# Shaping a minibinder for a 3-keto-5-aminohexanoate cleavage protein

The target is a 3-keto-5-aminohexanoate cleavage protein, or possibly one domain of it.

Target sequence: MSVRGGGAAGPGPAPGQVPDQEPDRVPAPVLVSLNGGRGAADGAAVPLSPPDLVESALAAVAAGAGEVLVHPRTPCGRESLSPRVVGPLLEAMRGAGVFVPLSVSAGIGAEPDPAGRLERVRSWTVLPDRAVVHFAEPGAEELGRALLARGVAVDAVVPLGGEDDAGSGSGSGSEPGPLARFLAWPVRDPARIRLAVELAAADPALVAGLRWLPPVPLLLFGREAAAWPVLRLAARCGAAARTGLGDVLHLPDGRPARSNAELVTAARDIAAVDAAATTGSR

The binder is a 70-residue miniprotein.

Starting sequence: KRYLYQLAPFNGRWFLFQYEFDDDDDDDDDFVFLSFREVPSESSALDIISRTRGAIRVDSRGRYLVRGRR

In silico complex, binder last:
């Protein structure tokens, strides 16, 4: 169906209809991944304790982050999905003034056993707004369902464009990849499920292929060398974008990042430039 | 039981995290979170810590600064 409705004689609105104006291009919100699976060896800038996580979240939000993703940590920096770790961290973040959506990563790095991971999520009494479920990991489908049943929105992470092809197993090539697993997942809730694509490289053909899927909110991100190129691609495509010390330890110019706030500032500067370049067609 | 404190400034505001732990389980490093509260100043936080028997203060890197004796 055309934008103009086909029957209108000119550019003006149809009688009795309020004009349907496309919103001006607005930069997509930037999600910050505060710490990922990083450890102390990854540098002093990475927040690995509850107070450092709260401090970094506040600074990142002040720099313009629209969502915060955390890998919850004990005071000694160990990754954990225990309700005794997750609940207090979320309460501290909210109590300190982090009012953007808070997301928790529910991955194999925190709890290697899929049944154990599920049991942790089911035991939470203080809930995040969203949780990350990695569709490359075993048990992702049941974990995602359990999170939604608890009222927690889901970011379904799917890696694309890497060396993880289904045929590399030689002779076992019928195993579905993470994207196929997500598409086969029978849960339908576009208000509460977002597809978060980890791109190995900023290849527009990979993103173009995703546009043929049923409508689902899309987030694009990359890690390390792919982080900034994928963020630029997300901005050009109008997809939500992600940055943070969990994904990349350097600024776009190659200097080491000293904080999540620096990464958010750089991401927003890039998004503003790319958005201005694409709006010139009007 | 002993208490571990972490003191962190956020945007000019001071926050004090309090944990409980058992010295006999040091190799485990499991801490029980007790409280998070905003305090008026760094000195206010240090007063709270100094009045707490058995308190340990930890720096922003997670290293122990002072091992409390009481």
């Amino acid at each position: 169906m055309s934008v103009r409705g086909g029957g209108a004689a000119g550019p003006g609105p149809a009688p009795g209809q309020v004009p349907d104006q496309e919103p001006d291009r607005v930069p997509a919100p930037v999600l910050v991944s505060l710490n990922g699976g990083r450890g102390a060896a990854d540098g002093a800038a990475v927040p690995l304790s509850p107070p450092d996580l709260v401090e970094s979240a506040l600074a990142a939000v002040a720099a313009g982050a629209g969502e915060v993703l955390v890998h919850p940590r004990t005071p000694c920096g160990r990754e954990s999905l225990s309700p005794r770790v997750v609940g207090p961290l979320l309460e501290a973040m909210r109590g300190a003034g982090v009012f953007v959506p808070l997301s928790v990563s529910a991955g194999i790095g925190a709890e290697p056993d899929p049944a154990g991971r599920l049991e942790r999520v089911r035991s939470w009494t203080v809930l995040p707004d969203r949780a990350v479920v990695h569709f490359a990991e075993p048990g992702a489908e049941e974990l995602g369902r359990a999170l939604l049943a608890r009222g927690v929105a889901v970011d379904a992470v799917v890696p694309l464009g890497g060396e993880d092809d289904a045929g590399s197993g030689s002779g076992s090539g019928s195993e579905p990849g993470p994207l196929a697993r997500f598409l086969a997942w029978p849960v339908r809730d576009p208000a509460r499920i977002r597809l978060a694509v980890e791109l190995a490289a900023a290849d527009p053909a990979l993103v173009a292929g995703l546009r043929w899927l049923p409508p689902v909110p899309l987030l694009l991100f990359g890690r390390e060398a792919a982080a900034w190129p994928v963020l630029r691609l997300a901005a050009r495509c109008g997809a939500a974008a992600r940055t943070g010390l969990g994904d990349v330890l350097h600024l776009p110019d190659g200097r080491p990042a000293r904080s999540n706030a620096e990464l958010v500032t750089a991401a927003r500067d890039i998004a503003a430039v790319d958005a201005a370049a694409t709006t010139g067609s009007r | 039981k002993r208490y571990l404190y972490q003191l962190a400034p956020f945007n000019g505001r001071w926050f004090l995290f309090q944990y409980e732990f058992d010295d006999d389980d040091d190799d485990d490093d499991d801490f029980v979170f007790l409280s998070f509260r905003e305090v008026p100043s760094e000195s206010s936080a240090l007063d709270i810590i100094s009045r707490t028997r058995g308190a340990i203060r930890v720096d922003s890197r997670g290293r122990y600064l002072v091992r409390g004796r009481r």

The target site is largely helical and nonpolar. One stretch presents Pro50, Pro51, Val54, Glu55, Leu58, Ala59 and Ala62, and another runs from Arg84 through Pro88 and Ala92 to Ala96. A neighbouring loop carries Thr74, Pro75, Cys76 and Arg78.

Every structure here, and every gain, loss or tie, is a computed estimate rather than a measurement. Each round changes the reference, meaning the best binder so far.

## Round 1: Ala8→Leu, Asn11→Leu, Phe36→Leu

What happens when leucine replaces a small, a polar and an aromatic residue?

Result: The trio is expected to hurt, and the starting design remains the reference. There, binder Ala8 rests on target Pro51, Asn11 grazes target Leu58, and Phe36 lies against target Ala92. The variant cannot be placed reliably, so its contacts offer no explanation.

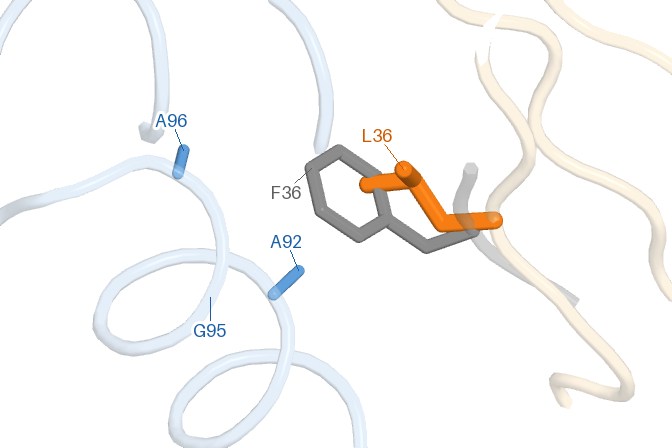
Phe36→Leu near target Ala92, Gly95 and Ala96, with the old side chain gray, the new one orange and target residues blue. Dashes in these pictures mark polar contacts in a single prediction; the text counts only contacts that most of the models share.

## Round 2: Gln6→Ile, Phe17→Leu, Tyr19→Phe

How do three aliphatic or less polar replacements fare beside the target's prolines?

Result: They are expected to hurt and are dropped. In the reference, binder Gln6 meets target Pro51, Phe17 covers target Pro50, Pro51 and Ala92, and Tyr19 meets target Pro75. Aromatic faces stack well on proline, so losing the Phe17 ring may matter, but the variant's position is too uncertain to tell.

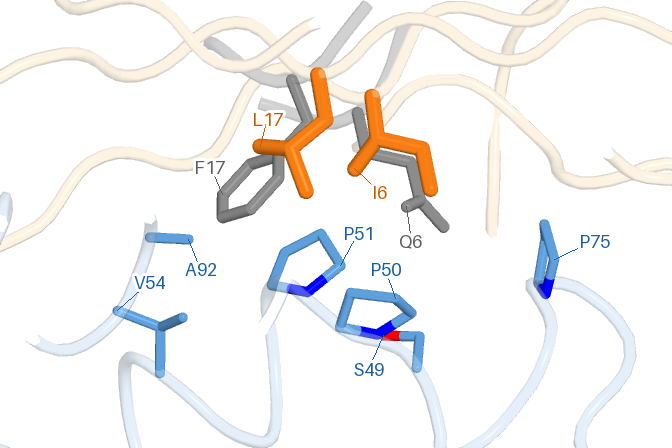
Phe17→Leu and Gln6→Ile near target Pro50, Pro51, Val54 and Ala92.

## Round 3: Phe10→Ile, Asp30→Ser, Phe33→Leu

What if two strand rings become aliphatic and a loop loses a charge?

Result: This set is expected to help and becomes the reference. Binder Phe10 spans target Pro51, Val54, Glu55 and Leu58, whereas Ile10 keeps only Val54 and Glu55. Binder Leu33 inherits the contact with target Pro88, and position 30 makes no lasting contact either way. Smaller side chains may seat more easily against the helices, though the contacts alone do not explain the gain.

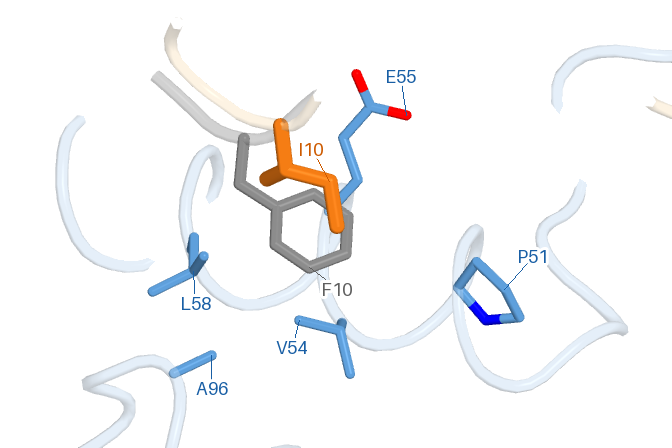
Phe10→Ile near target Pro51, Val54, Glu55 and Leu58.

## Round 4: Gln6→Leu, Ala8→Met, Phe31→Leu

How does the site take to aliphatic side chains at three proline contacts?

Result: The changes are expected to hurt, so the reference stands. Its Gln6 and Ala8, on the first strand, adjoin target Pro51, and its loop residue Phe31 sits on target Pro75. Extra bulk at position 8 might crowd Pro51, but no dependable arrangement emerges to show this.

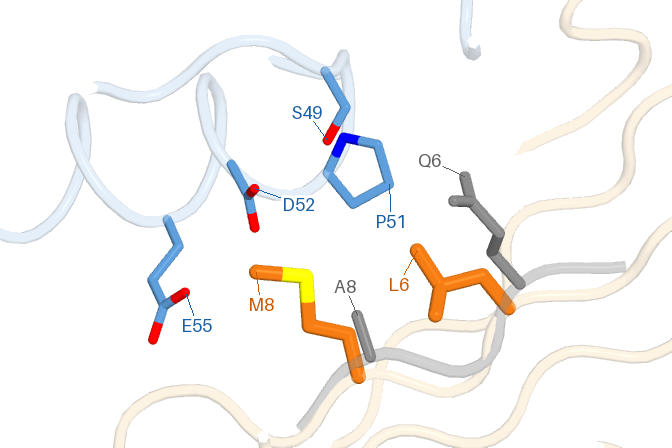
Gln6→Leu and Ala8→Met near target Ser49, Pro51, Asp52 and Glu55.

## Round 5: Phe17→Trp

What does a larger ring do on the second strand?

Result: It is expected to make little difference, and Phe17 stays. Binder Trp17 keeps target Pro50 and Pro51 and also reaches Val54 and Ala92. There is apparently room for it, but wider coverage brings no advantage.

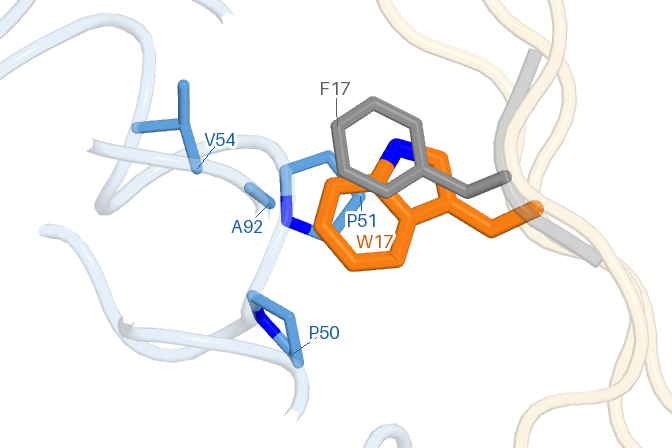
Phe17→Trp near target Pro50, Pro51, Val54 and Ala92.

## Round 6: Asn11→Met

What follows when a short polar loop residue becomes long and nonpolar?

Result: This change is expected to help greatly and is carried forward. Where binder Asn11 only grazes target Leu58, Met11 settles against Leu58 and Ala59. Its flexible chain probably covers this nonpolar patch better than an amide can. The binder also shifts, letting its Asp29 hydrogen-bond to target Ser82, lie against target Arg84 and form a backbone hydrogen bond there, so some benefit may be indirect.

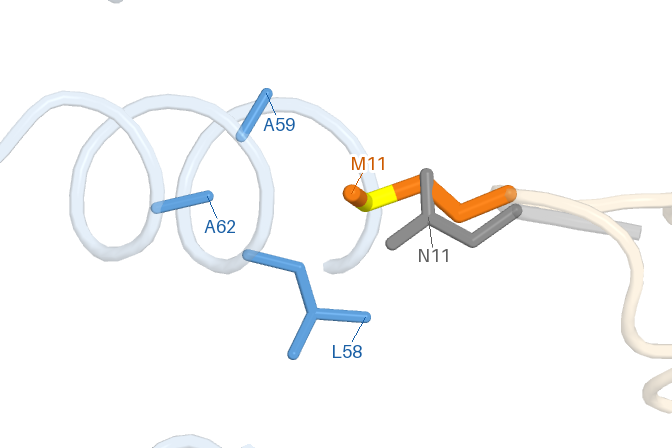
Asn11→Met near target Leu58, Ala59 and Ala62.

## Round 7: Pro9→Lys, Asp26→Thr, Gly62→Arg

What comes of making the binder more positive at two strand positions and one loop position?

Result: The set is expected to be neutral and is not kept. None of these binder positions holds a lasting target contact before or after, which likely explains the tie.

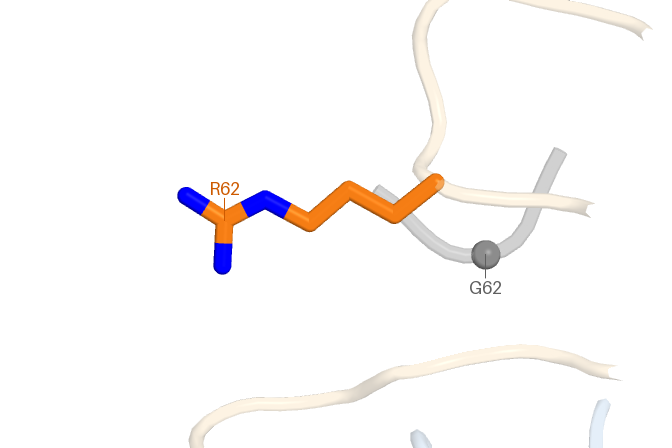
Gly62→Arg, with the old binder laid onto the new pose and no target residue close enough to draw.

## Round 8: Trp14→Leu, Phe36→Met, Arg53→Ala

What if three large side chains are trimmed?

Result: Together they are expected to help, giving a new reference. On the third strand, binder Phe36 contacts target Glu91, Ala92 and Gly95, while Met36 lies on Ala92 and Ala96. A pliable chain may suit these alanines. Binder positions 14 and 53 have no persistent contact in either design.

Binder Asp29 gains a salt bridge to target Arg78 but loses its hydrogen bonds to Ser82 and Arg84, and binder Gln6 loosens from target Pro51. No single change can take the credit.

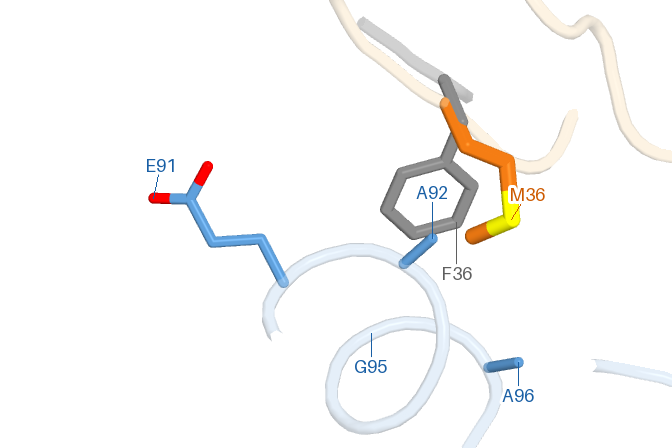
Phe36→Met near target Glu91, Ala92, Gly95 and Ala96.

## Round 9: Ala8→Leu, Phe17→Leu, Leu34→Lys

What do two leucines and a lysine do to the strands?

Result: They are expected to hurt badly and are discarded. In the reference, binder Phe17 covers target Pro50, Pro51 and Val54, Ala8 brushes Pro51, and Leu34 brushes target Arg84 and Pro88. The variant lands elsewhere: its Leu8 meets target Val207, Ala208 and Arg211, Leu17 skims Val207 and Leu233, and Lys34 makes a backbone hydrogen bond to target Arg236. The move suggests a poorer fit at the original site.

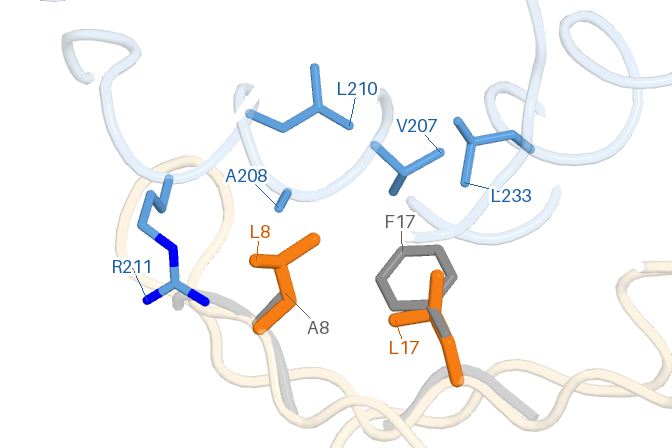
Ala8→Leu and Phe17→Leu near target Val207, Ala208, Arg211 and Leu233, with the old binder laid onto the new pose.

## Round 10: Ala8→Ser

Does a hydroxyl matter at this first-strand position?

Result: No real effect is expected, and Ala8 is retained. Either binder residue makes only glancing contact with target Pro51. Small size may matter more than polarity here, although the larger replacements all come with other changes.

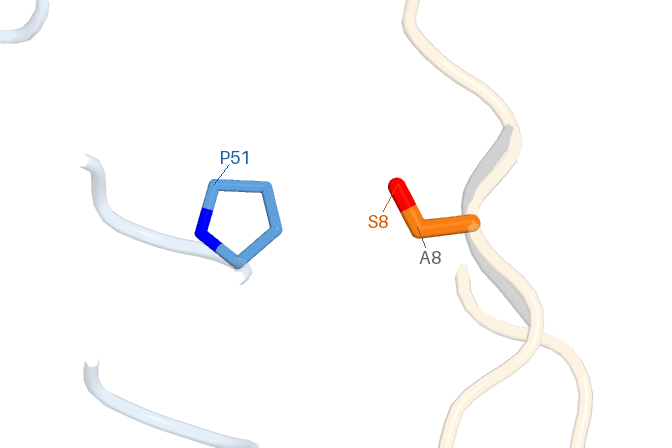
Ala8→Ser beside target Pro51.

## Round 11: Asp28→Glu

What does a longer acid do in the binder's acidic loop?

Result: It is expected neither to help nor to hurt, so Asp28 remains. Binder Asp28 rests on target Cys76, whereas Glu28 forms a salt bridge with target Arg120. Meanwhile binder Asp29 loses its bridge to target Arg78, so one charge pair seems simply to replace another.

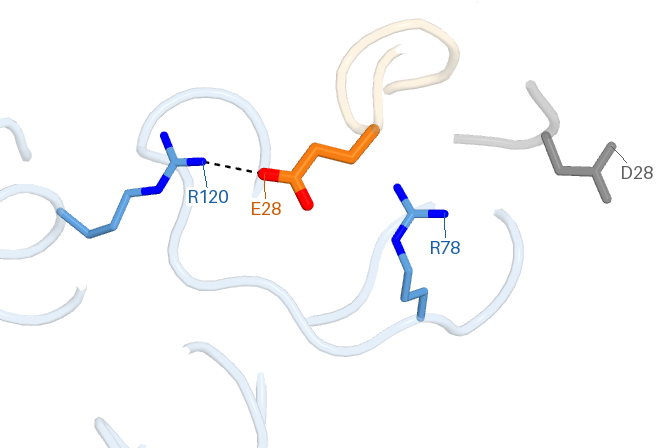
Asp28→Glu with target Arg78 and Arg120, the old binder laid onto the new pose.

## Round 12: Met11→Leu, Phe17→Glu, Val32→Met

How does an acid at position 17 fare alongside two nonpolar swaps?

Result: The combination is expected to hurt severely, leaving the reference unchanged. There, binder Met11 covers target Leu58 and Ala59, Phe17 covers target Pro50, Pro51 and Val54, and Val32 skims target Pro75, Arg84 and Val85. The variant has no trustworthy placement. Burying a charge against prolines is a plausible cost, and branched leucine may lack methionine's reach.

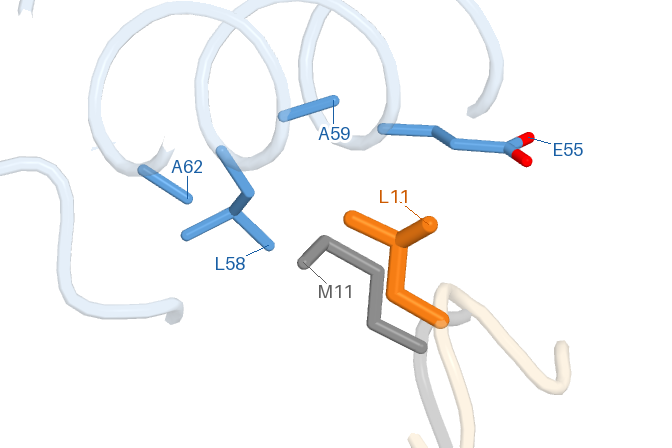
Met11→Leu near target Glu55, Leu58, Ala59 and Ala62.

## Round 13: Gln6→Met, Phe15→Val, Asp28→Ala

What if one amide turns nonpolar while a ring and an acid shrink?

Result: This is expected to hurt a great deal and is set aside. In the reference, binder Gln6 brushes target Pro51, Phe15 lies on target Ala96, and Asp28 meets target Cys76. The shorter side chains might forfeit those last contacts, but the modelled complex is too doubtful to say.

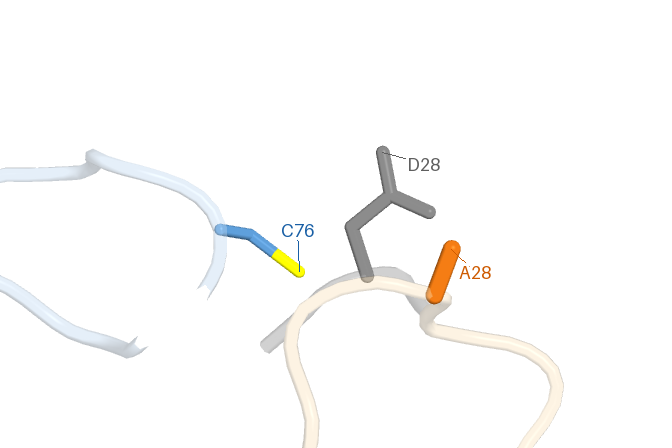
Asp28→Ala near target Cys76, with the variant laid onto the earlier design's pose.

## Round 14: Phe31→Met

What happens when this loop ring becomes a flexible chain?

Result: The swap is expected to leave binding about the same, and Phe31 stays. Binder Met31 keeps target Pro75 but gives up Cys76. Nonpolar cover of Pro75 apparently does not require a ring.

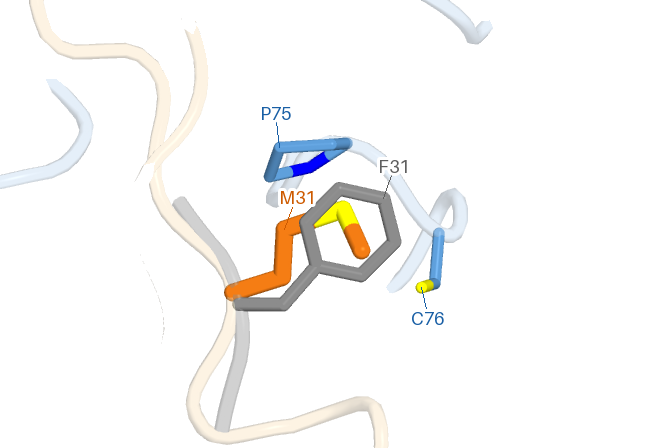
Phe31→Met near target Pro75 and Cys76.

## Round 15: Arg13→Asp, Phe17→Tyr, Asp28→Tyr

What do a charge reversal and two tyrosines bring?

Result: They are expected to hurt heavily, and none is kept. In the reference, binder Arg13 hydrogen-bonds to the backbone of target Ala96, Phe17 sits on target Pro50, Pro51 and Val54, and Asp28 touches target Cys76. Aspartate cannot donate hydrogen bonds as arginine does, and a hydroxyl at position 17 may be awkward to bury. Both ideas are tentative, since the variant's location is unresolved.

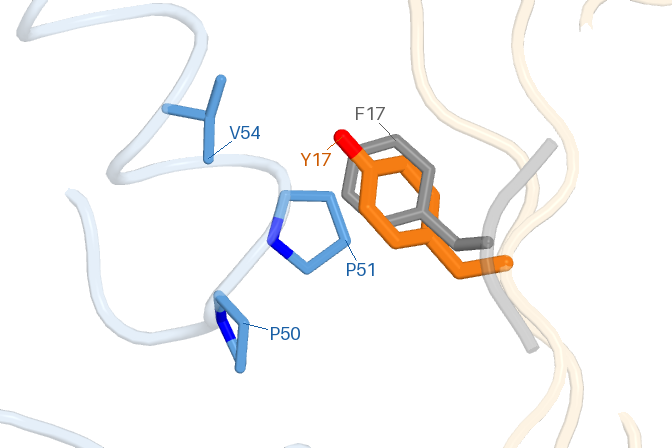
Phe17→Tyr near target Pro50, Pro51 and Val54.

## Round 16: Met11→Asn, Phe31→Trp, Leu33→Arg

How does restoring asparagine combine with a larger ring and a new charge?

Result: These changes are expected to hurt, and the reference holds. Binder Asn11 merely grazes target Leu58, giving up methionine's hold on Leu58 and Ala59. Binder Arg33 loses leucine's contacts with target Pro50 and Pro88. Binder Trp31 leaves target Cys76 but spreads over Thr74, Pro75, Arg84 and Val85, hydrogen-bonding to the Arg84 backbone.

As the binder shifts, its Gln6 and Phe21 settle on target Pro51 and Pro75, and its Asp29 hydrogen-bonds to target Thr74. However, binder Tyr19 leaves Pro75 and Glu20 loses its salt bridge to target Arg84. The lost nonpolar packing probably outweighs the gains.

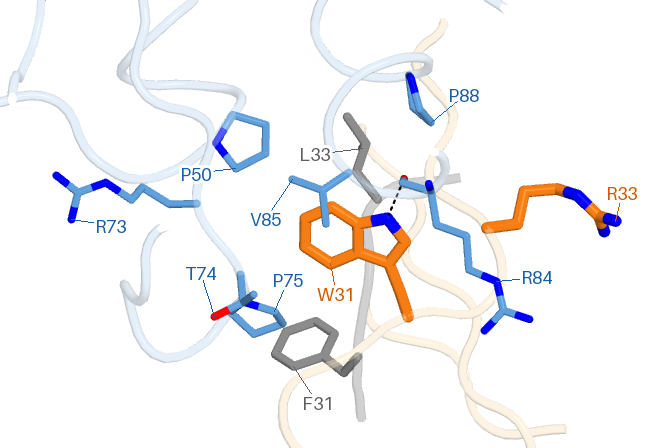
Phe31→Trp and Leu33→Arg near target Pro50, Thr74, Pro75, Arg84, Val85 and Pro88.

## The best design

The round 8 design is best overall, with a confidently modelled interface and far better predicted binding than the start. It carries Phe10→Ile, Asn11→Met, Trp14→Leu, Asp30→Ser, Phe33→Leu, Phe36→Met and Arg53→Ala.

Final sequence: KRYLYQLAPIMGRLFLFQYEFDDDDDDDDSFVLLSMREVPSESSALDIISRTAGAIRVDSRGRYLVRGRR

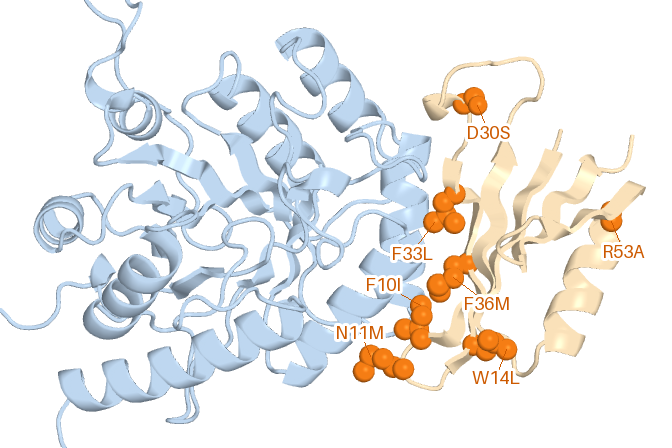
The final complex, with the target pale blue, the binder pale orange and side chains that differ from the start as orange spheres.

## What this target wants

The predictions favor methionine at binder position 11, against target Leu58 and Ala59, the only gain traced to a single change. They also favor phenylalanine or tryptophan at position 17, over target Pro50, Pro51 and Val54. Aliphatic residues, adopted in combinations, fill out the helical face: binder Ile10 on target Val54 and Glu55, Leu33 on Pro50 and Pro88, and Met36 on Ala92 and Ala96.

Around this core, binder Phe15 and Arg13 engage target Ala96, while Tyr19 and either phenylalanine or methionine at position 31 cover target Pro75. Binder Asp28 meets target Cys76, and the acids Glu20 and Asp29 pair with target Arg84 and Arg78.

The predictions argue against returning position 11 to asparagine. More tentatively, because the changes come in groups, they disfavor bulk at position 8, leucine or polar groups at 17, charge at 33, and loss of Arg13, Phe15 or the acid at 28.